An aspartate on a helix of the bacterial YdhR family protein offered a charged hydrogen-bonding partner beside a largely nonpolar patch, and this was the site a nanobody was designed to cover. All structures and effects on binding described here were computed, and none was tested experimentally.

Target sequence: MSNTILQINFKFDMSKEEYLEMTRSAAEPIAQFRGCLWKIWLLNEAEQEAGGIYLFENARAVQEYLDSPIVGRMASHPRLSRFSLKTFASIDELTEITRGPVQDIHPAVV

Starting nanobody: QVQLVETGGGLVQPGGSLRLSCTASGFIDSDDLLTWYRQAPGKQRELVAVISSSGSNANYTDSVRGRFTISRDNTKNMVYLQMNSLKPEDTAVYYCNVLSGDSWGQGTQVTVSS

Here is the predicted structure of the unmutated complex.
């Protein structure tokens, strides 16, 4: 069984500081989201682009996340635009050779 | 890939109602979120509403919250926008799309005028 990667990107129409302040409140709800193993938060200030790479336990967890109020609020935010949403299976063997974190251990569980 | 066609626009008096429909041809991923946008002349296209893949979670911009309702029927690849208590500032061309879509159809004109 391979985990599922979710890749979300978008443009943000605000300063970097405003973006970080706005998105700070989402970190804990995402960390607690069932089946979300981790998220790498992305930022490219020069392009005014942000997003995340997420590892989920499986495709169902991704579907539940995309169906959640967390995503609904992000998708309806007036200063975010040009969304890209893509899902991938993790190629675990190759990812582990390059030390990618596909078998991450959540601190609160272990 | 997905082609979306908007219908249901028209001329209505302030306070009136319209129901917009969006028909999708081609495949829509069951995980996709669907949106309605609108664009008034000389203005940027703006989000109006978004609905989650199951149809259970809908979000709206402040200017339409309480007046508009987005819904979807995944068995028919349809999305709807019920617009009540229409105001002159709702006048625009309305477009539907998937959340990550960057290709737009013709849209459907909504005009609210006495």
């Amino acid at each position: 069984m391979s985990n599922t990667i979710l890749q979300i990107n978008f443009k943000f129409d605000m300063s970097k500081e405003e973006y970080l302040e706005m998105t700070r409140s989402a970190a804990e709800p995402i960390a607690q989201f069932r089946g979300c193993l981790w998220k790498i938060w992305l930022l490219n200030e020069a392009e005014q682009e942000a997003g995340g790479i997420y590892l989920f336990e499986n495709a169902r967890a991704v579907q539940e996340y995309l169906d959640s109020p967390i995503v609904g609020r992000m998708a309806s935010h007036p200063r975010l635009s040009r969304f890209s949403l893509k899902t991938f299976a993790s190629i675990d063997e190759l990812t582990e050779i390059t030390r990618g974190p596909v078998q991450d251990i959540h601190p609160a569980v272990v | 890939q997905v082609q979306l066609v908007e219908t249901g626009g028209g001329l209505v008096q302030p306070g009136g109602s319209l129901r917009l429909s969006c028909t999708a041809s081609g495949f829509i991923d069951s995980d996709d979120l669907l949106t309605w946008y609108r664009q008034a002349p000389g203005k940027q296209r703006e989000l109006v509403a978004v609905i989650s893949s199951s149809g259970s979670n809908a979000n709206y911009t402040d200017s339409v919250r309480g007046r508009f309702t987005i819904s979807r029927d995944n068995t028919k690849n349809m999305v709807y926008l019920q617009m009540n208590s229409l105001k002159p500032e709702d006048t625009a061309v309305y477009y539907c799309n998937v959340l990550s879509g960057d290709s737009w159809g013709q849209g459907t004109q909504v005009t609210v005028s006495s």

Residues were numbered sequentially along each chain, without an antibody scheme. The nanobody's CDR2 met that aspartate, target Asp67, while CDR1 lay against target Leu66 and Val71, and CDR3 reached target Phe83 and Leu85. Each round edited the parent, meaning the best design so far.

It seemed from the models that the p.Ser52Trp variant bound far less strongly than the parent. In CDR2, Ser52 had nestled against target Asp67 and hydrogen-bonded to it. With tryptophan, no reliable binding arrangement emerged, suggesting that an indole could not fit where a small hydroxyl had.

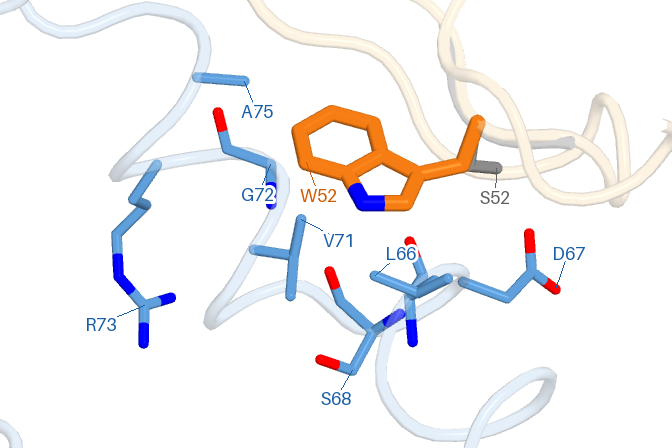
The p.Ser52Trp variant is laid onto the parent's pose near target Leu66, Asp67 and Val71, with the old side chain gray, the new one orange and target residues blue. The close-ups each come from a single predicted structure, whose polar contacts are dashed; the text follows the consensus of the predictions, so the two can differ.

Judged against the parent, p.Asn57Asp conferred essentially no change in predicted binding. Both side chains at this CDR2 position rested against target Pro69. Hydrogen bonds appeared from binder Ser30 and Ser53 to target Gln63, and from binder Asp31 to target Thr87, but brought no net benefit. The edit was not kept.

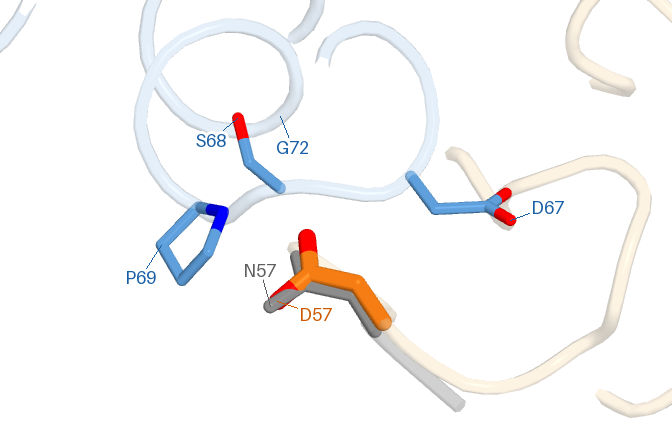
The p.Asn57Asp edit is shown with target Asp67, Ser68, Pro69 and Gly72.

As a result of p.Ser100Tyr, predicted affinity fell sharply. Ser100 in CDR3 had touched target Ser84, whereas the tyrosine variant could not be placed with confidence. The ring may have been too large for this edge of the site.

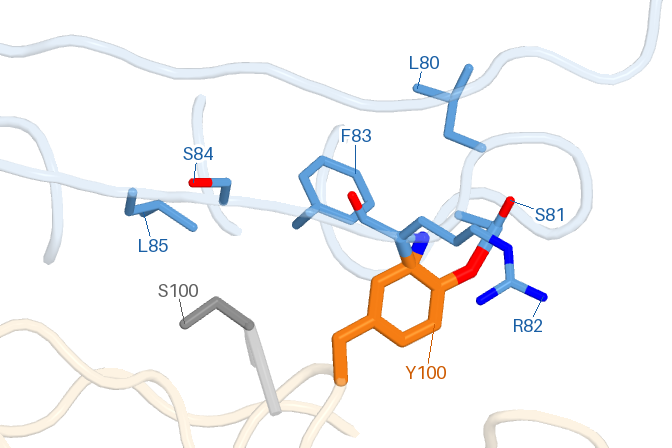
The p.Ser100Tyr edit is shown with target Arg82, Phe83, Ser84 and Leu85.

The next round examined p.Ser52His, and the prediction was greatly reduced binding. Histidine can donate a hydrogen bond, as serine had to target Asp67, yet the complex again became uncertain. Two different rings had now fared poorly here, pointing to a limit on size.

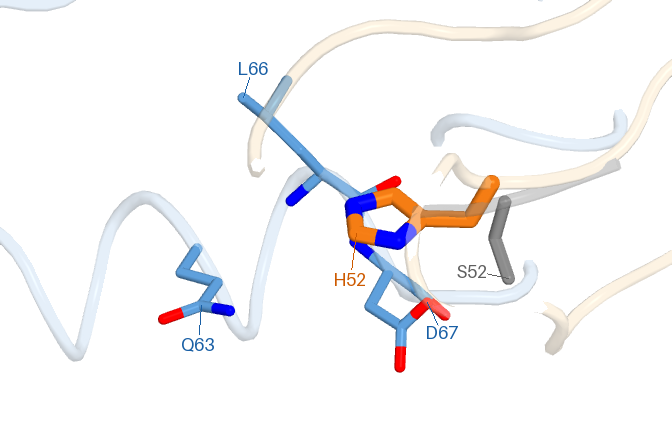
The p.Ser52His variant is laid onto the parent's pose beside target Gln63, Leu66 and Asp67.

The p.Leu33Trp variant seemed, by computation, to bind less strongly than the parent. Leu33 in CDR1 had contacted target Val71. Tryptophan added target Leu66, Gly72 and Ala75 and a hydrogen bond to the Leu66 backbone. CDR2 also gained hydrogen bonds, although binder Asn59 lost its contact with target Gly72. The broader footprint did not explain the decline, and the original nanobody remained the parent.

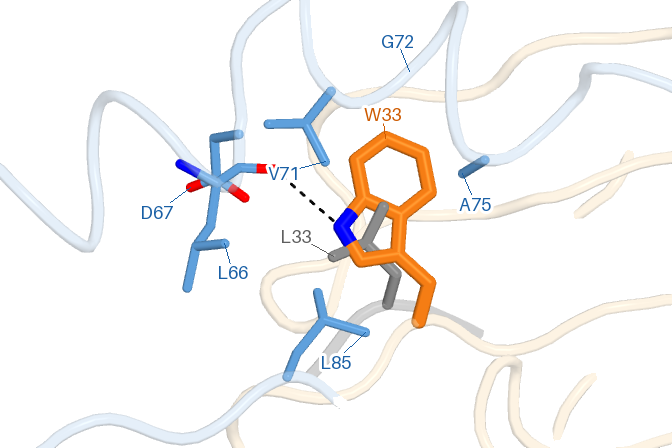
The p.Leu33Trp edit is shown with target Leu66, Val71, Gly72 and Ala75.

Compared with the parent, p.Asp31Thr conferred improved predicted binding. Aspartate in CDR1 had lain against target Leu66, and threonine touched both Leu66 and Thr87. A small neutral side chain with a methyl group plausibly suited that leucine better than a carboxylate, which is costly to shield from water. Binder Ser30 and Ser53 also gained hydrogen bonds to target Gln63, though these had appeared earlier without benefit. This variant became the parent.

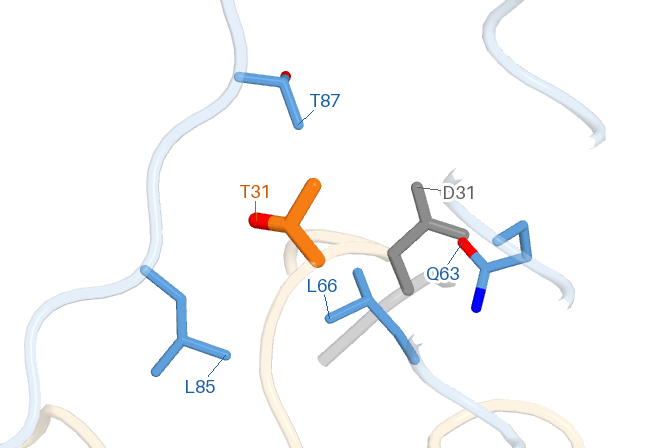
The p.Asp31Thr edit is shown with target Gln63, Leu66, Leu85 and Thr87.

With p.Asn57Asp made on this new parent, predicted affinity held. Asparagine had only grazed target Asp67, Ser68, Pro69 and Gly72. Aspartate settled against Pro69, while binder Thr31 lost contact with target Thr87. The two changes may have offset each other, and the parent stayed.

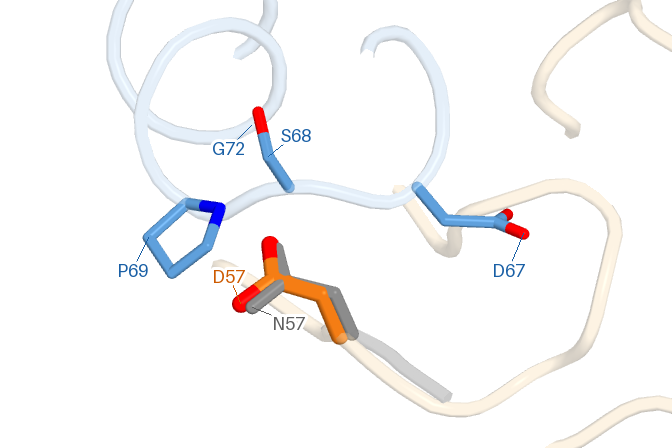
The p.Asn57Asp edit is shown beside target Asp67, Ser68, Pro69 and Gly72.

For p.Ser30Lys/p.Ser52His/p.Asn59Tyr, the predicted call was much weaker binding. In the parent, the Ser30 backbone and Ser52 had hydrogen-bonded to target Gln63 and Asp67, respectively, and Asn59 had touched target Gly72. The variant yielded no dependable complex. Histidine had been damaging alone in the starting design and could have sufficed here, so the other two edits could not be judged.

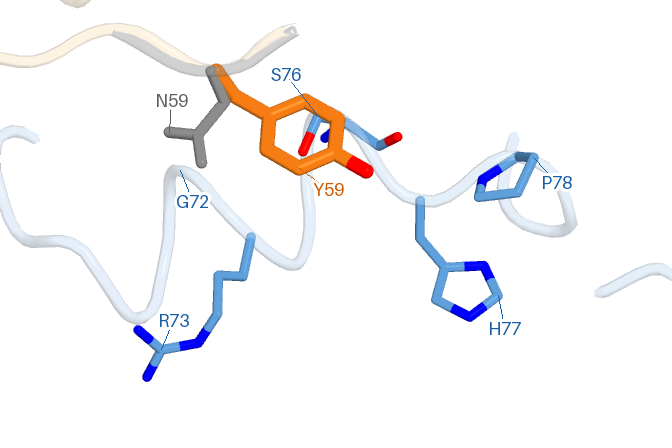
The variant carrying p.Asn59Tyr is laid onto the parent's pose near target Gly72, Arg73 and Ser76.

It appeared from the models that the p.Leu99Tyr variant bound far more weakly than the parent. Leu99 in CDR3 had fitted against target Ala75 and Phe83, and tyrosine left the binding arrangement unresolved. This nonpolar spot probably suited a flexible aliphatic group better than a longer, hydroxyl-tipped ring.

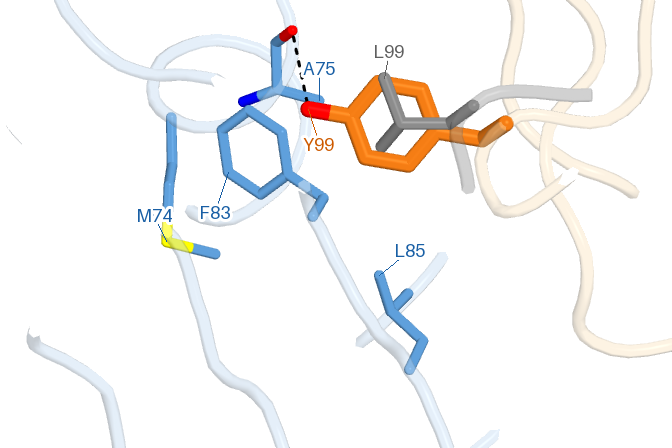
The p.Leu99Tyr edit is shown with target Met74, Ala75, Phe83 and Leu85.

Judged against the parent, p.Asn57Ile conferred greatly diminished predicted binding. Isoleucine pressed against target Asp67, Ser68 and Pro69, which asparagine had merely brushed, and binder Asn59 gained a hydrogen bond to target Ser76. Since aspartate was tolerated, one possible reading was that a branched nonpolar group sat badly against this partly polar surface. The edit was dropped.

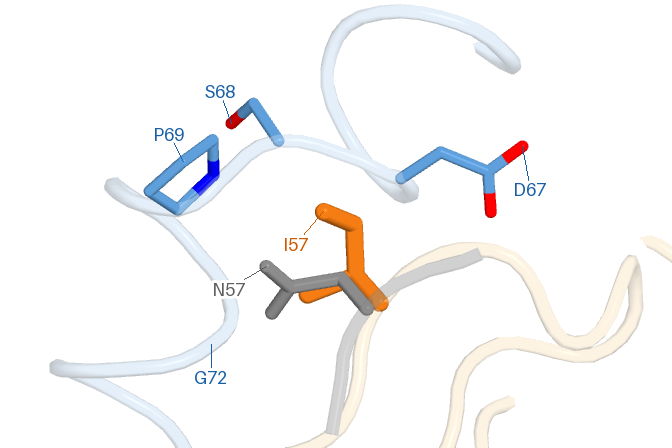
The p.Asn57Ile edit is shown with target Asp67, Ser68, Pro69 and Gly72.

As a result of p.Ser53Tyr, predicted affinity increased. Serine in CDR2 had hydrogen-bonded to target Gln63, whereas tyrosine only skimmed Gln63 and Asp67. Binder Ser52 also lost its hydrogen bond to target Asp67. The contacts therefore did not account for the gain. This variant, carrying Thr31 and Tyr53, became the parent.

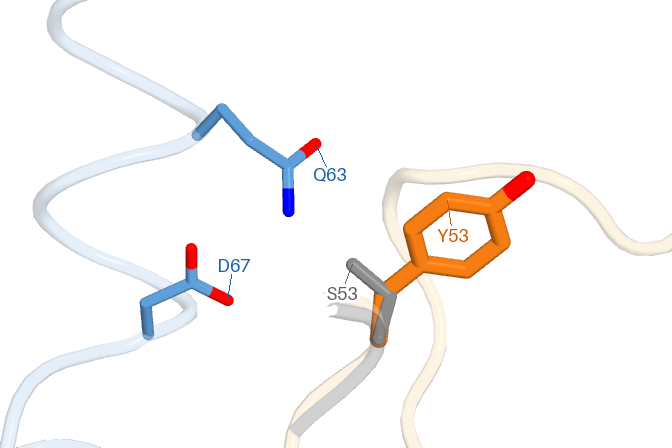
The p.Ser53Tyr edit is shown with target Gln63 and Asp67.

Another round looked at p.Asn57Asp, and the prediction was no appreciable effect on binding. Aspartate again replaced glancing contacts with a steady one to target Pro69. The swap had now been neutral in three backgrounds, suggesting that the added charge mattered little, and the parent was retained.

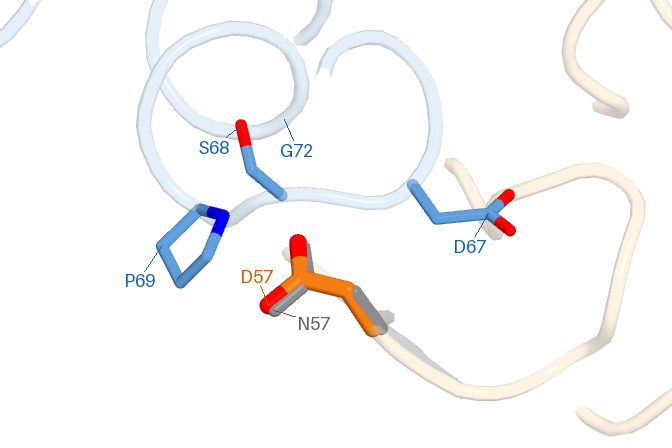
The p.Asn57Asp edit is drawn among target Asp67, Ser68, Pro69 and Gly72.

The p.Thr31Leu variant seemed in the models to bind less strongly than the parent. Leucine kept threonine's contacts with target Leu66 and Thr87. Binder Ser54 gained a backbone hydrogen bond to target Asp67, but binder Leu99 lost touch with target Leu85. Threonine had now outperformed both aspartate and leucine, so a compact neutral shape probably mattered more than hydrophobicity alone, and it stayed.

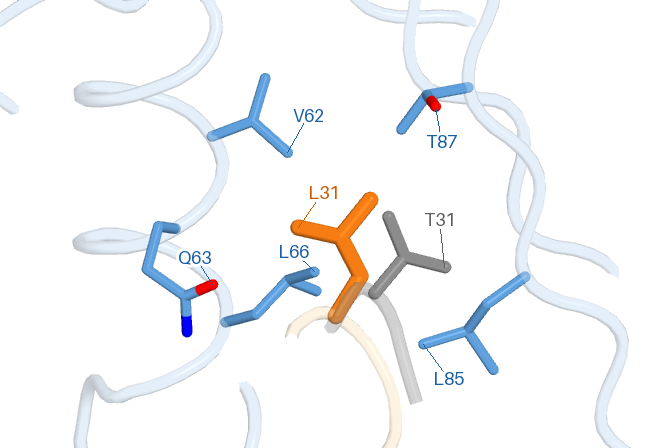
The p.Thr31Leu edit is shown with target Gln63, Leu66, Leu85 and Thr87.

Relative to the parent, p.Val50Ile conferred much poorer predicted binding. Both residues at this CDR2 position contacted target Ala75 and Ser76. The variant even gained a backbone hydrogen bond from binder Ser54 to target Asp67 and a contact between binder Asn57 and target Pro69. The extra methylene may have overfilled a snug space, though the contacts did not show this. Valine stayed.

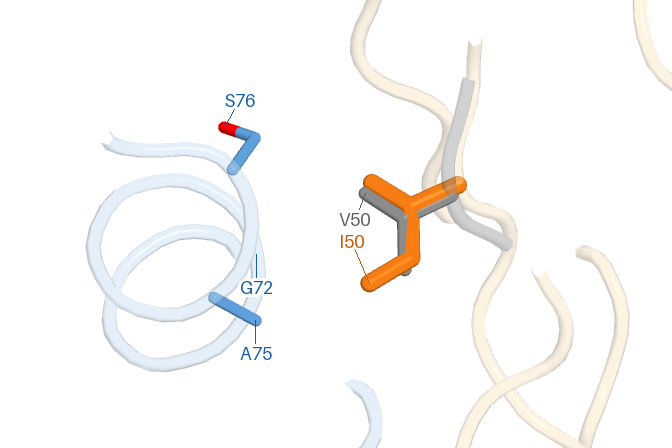
The p.Val50Ile edit is shown with target Gly72, Ala75 and Ser76.

Following p.Ser30Gly, predicted affinity held. This CDR1 serine had hydrogen-bonded to target Gln63 through both backbone and side chain. Glycine kept the backbone bond, and binder Asn57 gained contact with target Pro69. The hydroxyl thus appeared dispensable, but with no improvement the parent was unchanged.

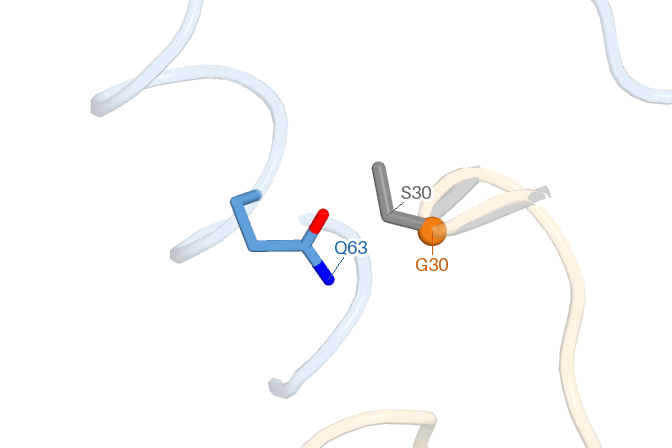
The p.Ser30Gly edit is shown with target Gln63.

For p.Ser100Asn, the predicted call was reduced binding. Serine had only lightly touched target Phe83, Ser84 and Leu85, while asparagine leaned on Leu85 and hydrogen-bonded to its backbone. Those additions did not explain the loss. Taken with tyrosine, the result suggested that this position disfavored larger side chains, and serine was kept.

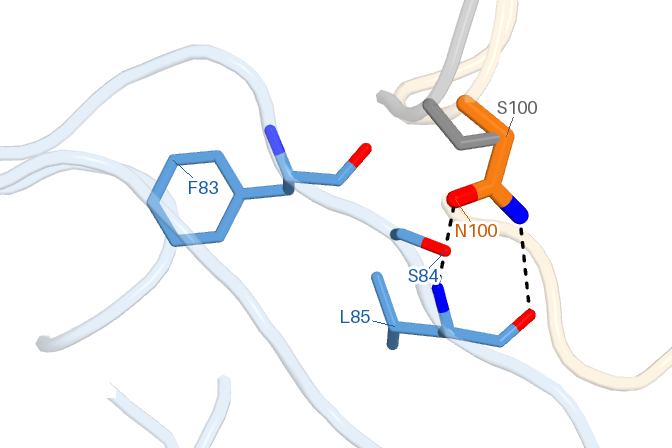
The p.Ser100Asn edit is shown with target Phe83, Ser84 and Leu85.

It seemed from the models that the p.Asp29Ser/p.Ser54Asn/p.Asn57Asp variant bound more strongly than the parent. Position 29 in CDR1 made no lasting target contact before or after. Ser54 in CDR2 had hydrogen-bonded to target Asp67, and Asn54 bonded to it through both side chain and backbone while lying against it. The binder's Tyr53 backbone also bonded to Asp67, and its Asp57 rested against target Pro69. Fuller engagement of Asp67 was a plausible explanation, but neither p.Asp29Ser nor p.Ser54Asn was tried alone, and p.Asn57Asp alone had been neutral. All three were carried forward.

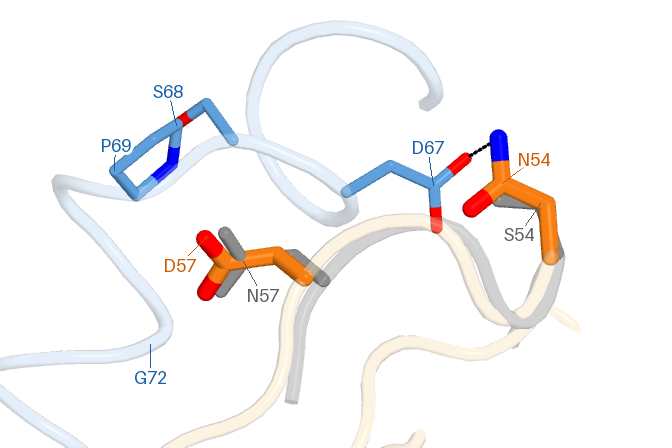
The p.Ser54Asn and p.Asn57Asp edits are shown with target Asp67, Ser68, Pro69 and Gly72.

That variant, p.Asp29Ser/p.Asp31Thr/p.Ser53Tyr/p.Ser54Asn/p.Asn57Asp relative to the start, was the best overall. It had a confidently modeled interface and was predicted to bind far better than the starting nanobody.

Final nanobody: QVQLVETGGGLVQPGGSLRLSCTASGFISSTDLLTWYRQAPGKQRELVAVISYNGSDANYTDSVRGRFTISRDNTKNMVYLQMNSLKPEDTAVYYCNVLSGDSWGQGTQVTVSS

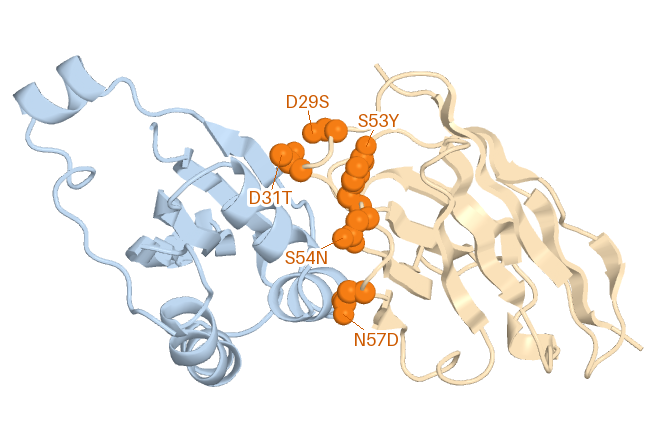
The whole final complex is shown with the target pale blue, the binder pale orange and the side chains that differ from the start as orange spheres.

The predictions favored a binder that surrounded target Asp67 with CDR2, using a small serine at 52 and hydrogen bonds from the Tyr53 backbone and Asn54. They favored compact, neutral threonine at binder 31 against target Leu66 and Thr87, and a polar asparagine or aspartate at binder 57 beside target Pro69. The nonpolar patch was best served by the original aliphatic residues: binder Leu33 against target Val71, Val50 against Ala75 and Ser76, and Leu99 against Ala75, Phe83 and Leu85.

The substitutions to avoid, by these predictions, were rings at binder 33, 52, 99 and 100, isoleucine at 50 or 57, leucine at 31 and asparagine at 100. Position 53 was the one place where adding a ring helped. Elsewhere, extra contacts often accompanied weaker predicted binding, so the models favored matching each side chain's size and polarity to its spot.